Interviewer: The target is diadenosine hexaphosphate hydrolase from Alphaproteobacteria: MTNTMKRAWAEFVQPILRRPPEMQVAALCYRVTPKAEKQVLLITSRGTGRWIVPKGWPMDGKKAAEAALQEAWEEAGVTDCAAIEGHVGSYAYDKHLDHGYDAPVEVEVFKVRVKQLADIYPEHDQRTRRWVSPADAAEMVQEPGLKTILLEM

The starting antibody Fv, numbered sequentially along each chain, is: VH: EVQLLESGGGLVQPGGSLRLSCAASGFTLRYSLMAWVRQAPGKGLEWVSRIDPRNGLTHYADSVKGRFTISRDNSKNTLYLQMNSLRAEDTAVYYCAGNVDLSGDPLNVLSDFYFDHWGQGTLVTVSS VL: DIQMTQSPSSLSASVGDRVTITCRASQSVYRFVAWYQQKPGKAPKLLIYKASNLQTGVPSRFSGSGSGTEFSLTISGLQPDDFATYYCQQDYGTPHTFGQGTKVEIK

Designer: Every structure and binding outcome here is computed rather than measured.

Interviewer: Is the candidate VH L57T + VL Y30R + VL R31F predicted to bind better than the start, worse, or the same?

Designer: Far worse, so the start remains our reference. VH 57 trades contact with target D125 for a hydrogen bond to the H124 backbone. VL 30 keeps target E139 but loses M140, and VL F31 rests against target D136. Removing an arginine beside that acid may hurt, but no swap is isolated.

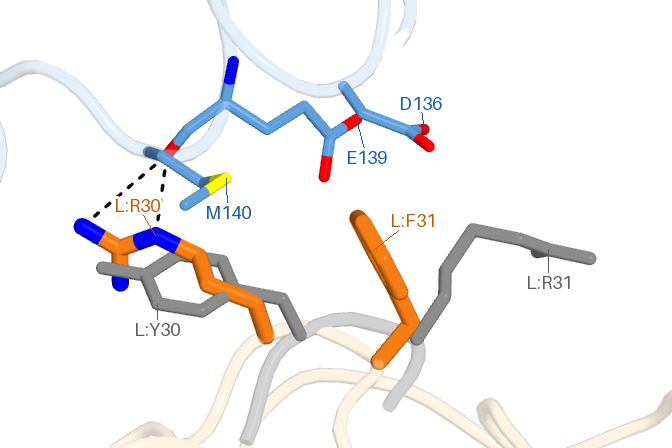
VL Y30R + VL R31F near target D136, E139 and M140, with old side chains gray, new ones orange and target residues blue. Dashes in these pictures mark polar contacts in a single prediction; the text counts only contacts that most of the models share.

Interviewer: Can VL Y30V alone out-bind the reference?

Designer: Yes, by a large predicted margin, and it becomes the reference. Tyrosine touched target E139 and M140, while valine touches only E139. However, VL F32 now reaches target D136, and VL Y92 reaches M140. The smaller side chain probably lets those aromatic neighbours settle in.

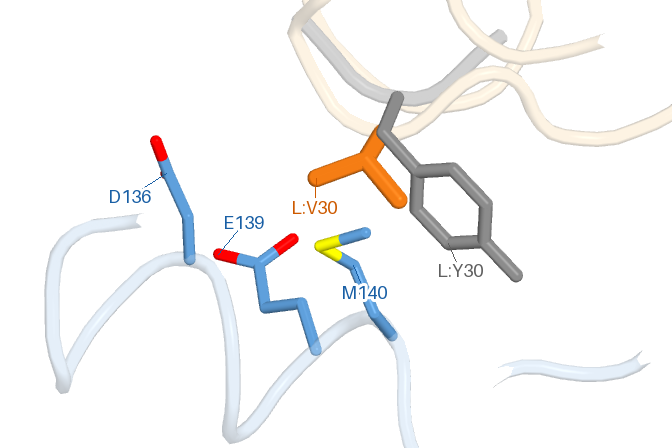
VL Y30V beside target D136, E139 and M140.

Interviewer: With VH N55D + VH D105Q, does the binder hold on any differently?

Designer: Yes, its predicted hold weakens, so both are dropped. VH 55 exchanges contact with target D119 for a salt bridge to R129, while VH 105 loses its bridge to target R31. That loss may matter, as may adding an acid near D119.

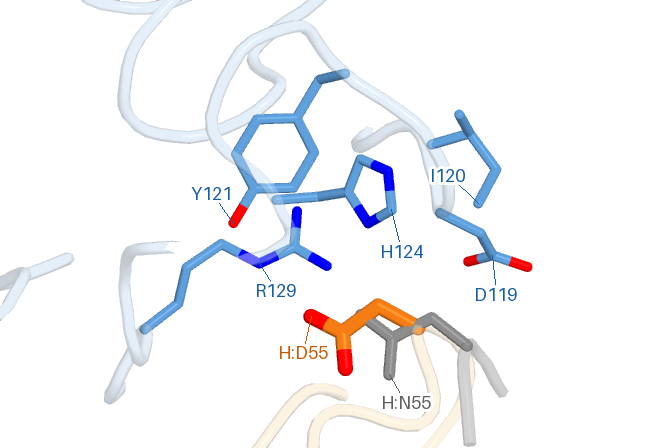
VH N55D among target D119, H124 and R129.

Interviewer: If the reference acquires VH R54Y + VH D105E, which way would binding move?

Designer: Probably nowhere; the prediction stays about flat, and the reference stands. Tyrosine lies against target D119, as arginine did. VH E105 keeps the charge but loses the bridge to target R31, so that bridge seems dispensable here. Meanwhile, VH L107 gains a backbone hydrogen bond to R31, which may compensate.

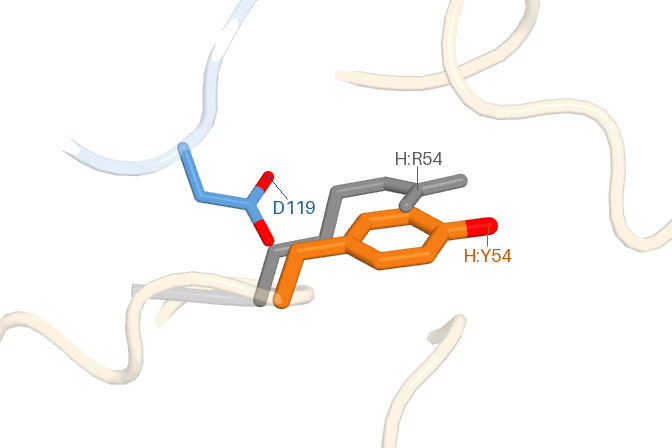
VH R54Y next to target D119.

Interviewer: How does VH L107W + VL V30W + VL F32Y compare with the reference?

Designer: Far worse in the prediction, with no reliable binding arrangement emerging. In the reference, VH L107 nestles against target R31 and K115 through L117, VL V30 meets E139, and VL F32 meets R130, D136 and M140. All three swaps add bulk, so crowding is plausible, though there are no trustworthy new contacts to confirm it.

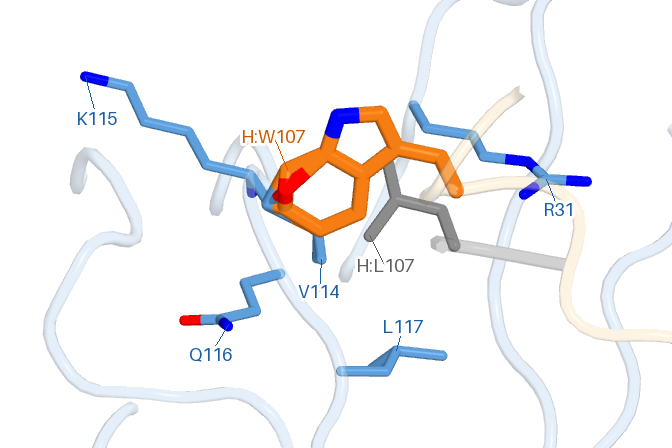
VH L107W with target R31 and V114 through L117.

Interviewer: Can VH L110E + VH S111T + VL D91H beat the reference?

Designer: No, it is predicted to fall short. VH 110 loses its backbone hydrogen bond with target W131. VH 111 gives up its bond to target R130 for contacts with T128 and R129. VL H91 keeps a backbone bond to R130 but loses aspartate's salt bridge. VH D112 picks up a bridge there, apparently without making up the difference.

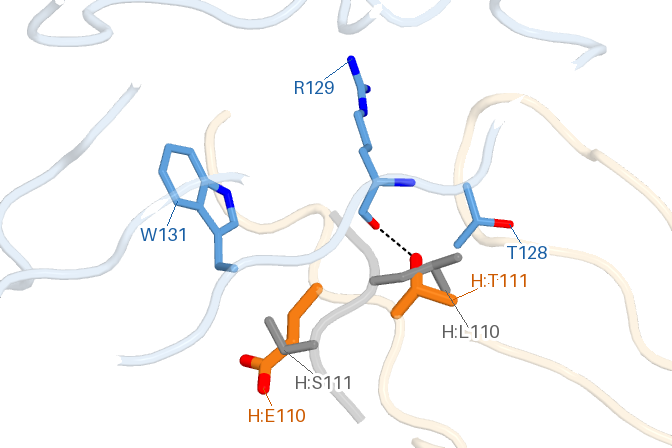
VH S111T + VH L110E near target T128, R129 and W131, with the old binder laid onto the new pose.

Interviewer: Does VH N55S + VH V109A + VL T94I change the grip?

Designer: Yes, the modelled grip improves, and this becomes the reference. VH 55 goes from resting on target D119 to merely grazing that area. VH 109 gives up target L117, R129 and W131, and VL 94 has no stable contact either way. The gains appear elsewhere: VH R50 and D52 hydrogen-bond to target T128, and VH R54 to the L117 backbone. Smaller side chains may let the loops sit better, but no single swap earns the credit.

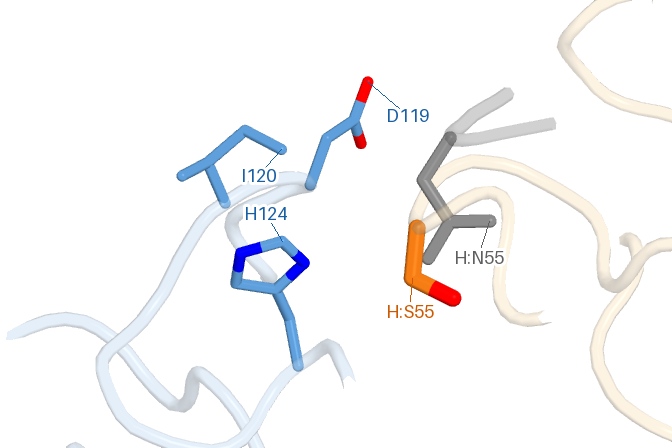
VH N55S near target D119, I120 and H124.

Interviewer: Suppose we add VH R30D + VH S55R + VH L57A. Where does binding go?

Designer: Downward, most likely, so we keep the reference. Reversing the charge at VH 30 removes its salt bridge to target D119, and VH A57 no longer reaches target D125 and R127. VH R55 does engage D119, but both hydrogen bonds to target T128 disappear.

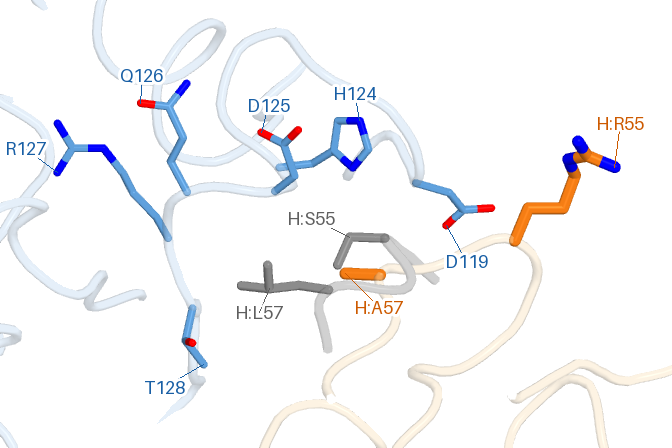
VH L57A + VH S55R beside target D119 and H124 through T128.

Interviewer: Is VH L110N + VL F32V better, worse, or the same?

Designer: Far worse, by prediction. VH L110 lay against target R129 and W131 and paired with the W131 backbone; asparagine keeps none of that. VL F32 covered target R130, D136 and M140, whereas valine only brushes R130. Both swaps remove hydrophobic surface, which probably explains the fall.

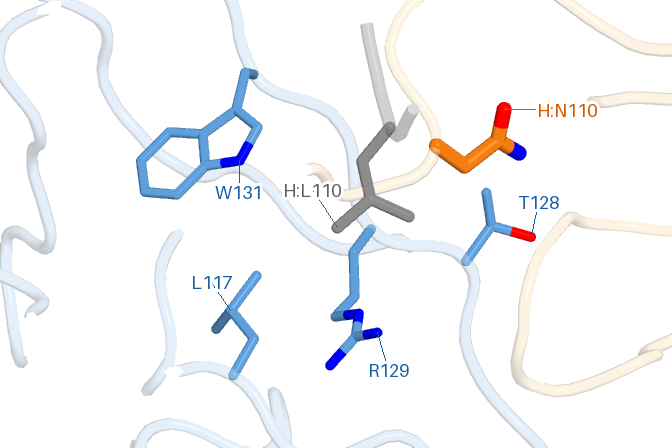
VH L110N near target L117, R129 and W131.

Interviewer: Could VH R30F + VH S111E + VL R31N outdo the reference?

Designer: No, it is expected to fall far short. VH E111 keeps the backbone bond to target R130 and adds a salt bridge to target R31, a hydrogen bond to Q39 and contact with W131. But VH F30 only leans on target D119, and VL N31 loses arginine's bridges to D136 and E139. Those lost charge pairs may outweigh the gains.

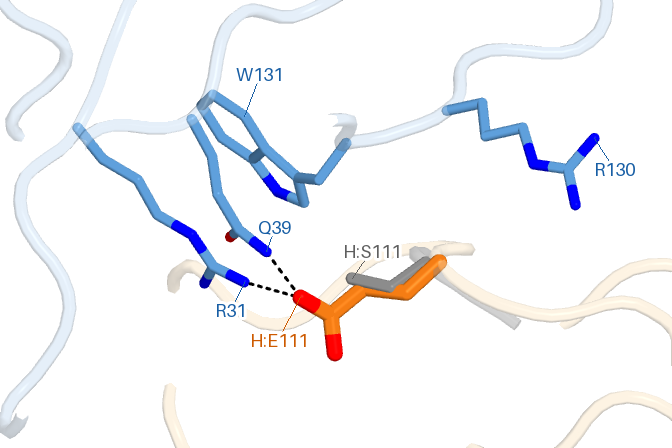
VH S111E among target R31, Q39, R130 and W131.

Interviewer: Would VH R54I + VH L57I + VL R31Q alter the hold?

Designer: Yes, the predicted hold is far weaker. VH I54 still touches target D119 but loses the salt bridge and the bond to the L117 backbone. VH 57 shifts from target D125 and R127 to H124, and the T128 bonds vanish. VL Q31 cannot form the bridges to target D136 and E139. Again, lost arginines are plausible culprits.

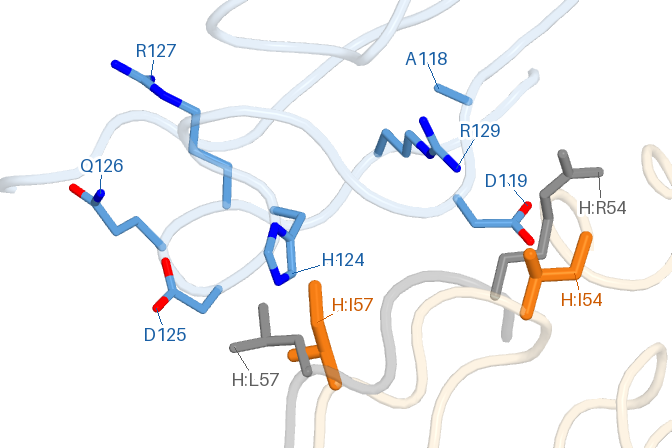
VH R54I + VH L57I near target D119, H124, D125 and R127.

Interviewer: And if the reference takes on VH L102D, which way does it move?

Designer: Probably nowhere; predicted binding is about level, and the swap is left out. Neither residue makes a lasting contact with the target, which may be why the new charge is tolerated.

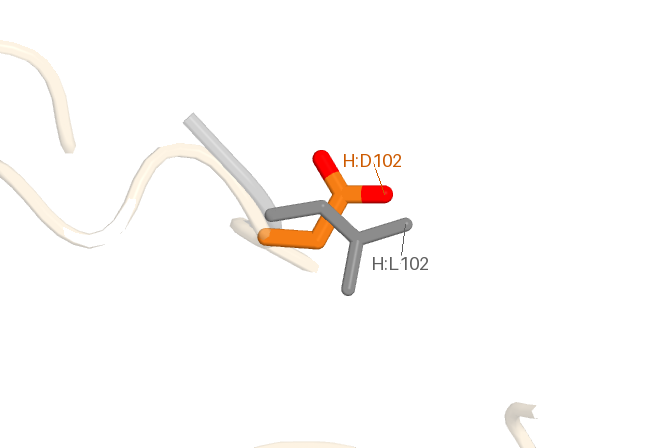
VH L102D, with no target residue close enough to draw.

Interviewer: Does VL G93S + VL P95K come out better, worse, or the same?

Designer: Better in the model, making it the new reference. Neither position steadily touches the target, before or after. Yet VL Y92 gains a backbone hydrogen bond to target R130 and VL I94 settles against T128, while VH R50 lets go of T128. Replacing glycine and proline changes backbone preferences, so the loop may be repositioning these neighbours.

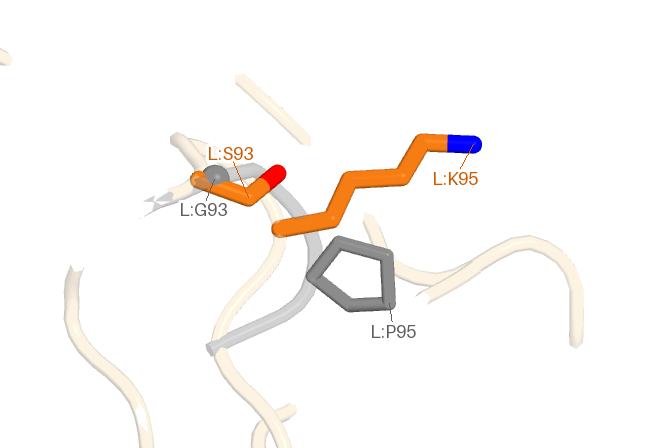
VL G93S + VL P95K, with no target residue near enough to show.

Interviewer: Can VL S93G + VL I94Q out-bind the reference?

Designer: No, the prediction is roughly a tie, so the reference stays. VL G93 just skims target W51 and R130. VL Q94 keeps isoleucine's contacts with target T44 and T128 and hydrogen-bonds to both, but VL D91 loses its salt bridge to R130. The changes may cancel.

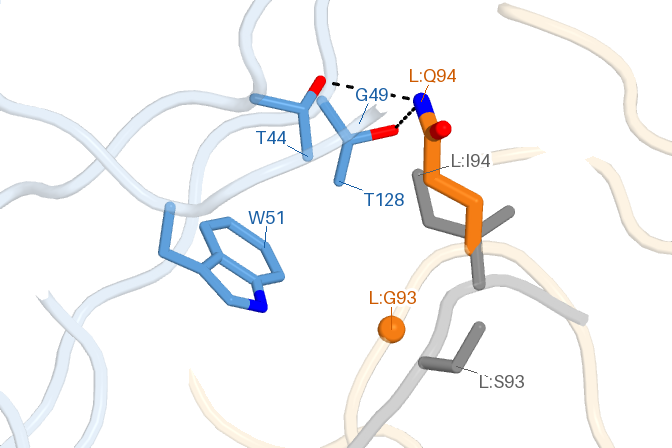
VL I94Q + VL S93G near target T44, W51 and T128.

Interviewer: Which design is best overall?

Designer: The one carrying VH N55S + VH V109A + VL Y30V + VL G93S + VL T94I + VL P95K. It is predicted to bind far better than the start, with a confidently modelled interface: VH: EVQLLESGGGLVQPGGSLRLSCAASGFTLRYSLMAWVRQAPGKGLEWVSRIDPRSGLTHYADSVKGRFTISRDNSKNTLYLQMNSLRAEDTAVYYCAGNVDLSGDPLNALSDFYFDHWGQGTLVTVSS VL: DIQMTQSPSSLSASVGDRVTITCRASQSVVRFVAWYQQKPGKAPKLLIYKASNLQTGVPSRFSGSGSGTEFSLTISGLQPDDFATYYCQQDYSIKHTFGQGTKVEIK

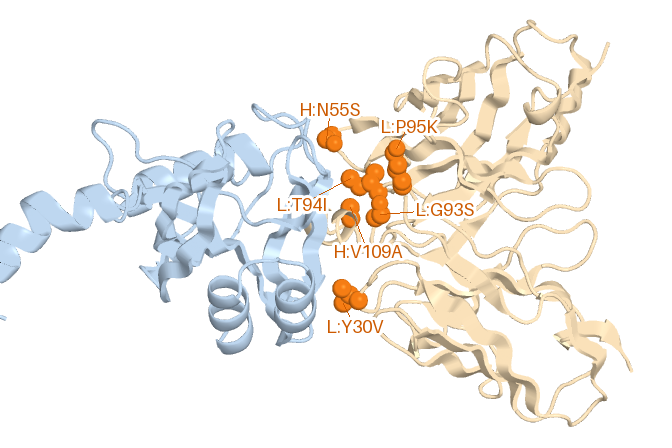
The final complex, with the target pale blue, the binder pale orange and side chains that differ from the start as orange spheres.

Interviewer: So what does this target want from a binder?

Designer: The predictions favor a grip centred on the target's T128 to W131 strand. VH L107, L110 and S111 supply backbone hydrogen bonds, VH F113 and VL F32 and Y92 supply aromatic surface, and VL D91 pairs with target R130. VH D52 and H59 hydrogen-bond to T128, and VH L57 covers the adjoining loop.

On the flanks, they favor arginines facing target acids: VH R30 and R54 at D119, and VL R31 at D136 and E139. Tyrosine at VH 54 was tolerated in one earlier pairing. Small side chains seem to suit VH 55 and 109, and serine and lysine together suit VL 93 and 95. Only valine at VL 30 shows its benefit alone.

The predictions argue against enlarging VH 107, VL 30 and VL 32 together, putting polar residues at VH 110, shrinking VL F32, or replacing VH R30 or VL R31, though each warning comes from combined swaps.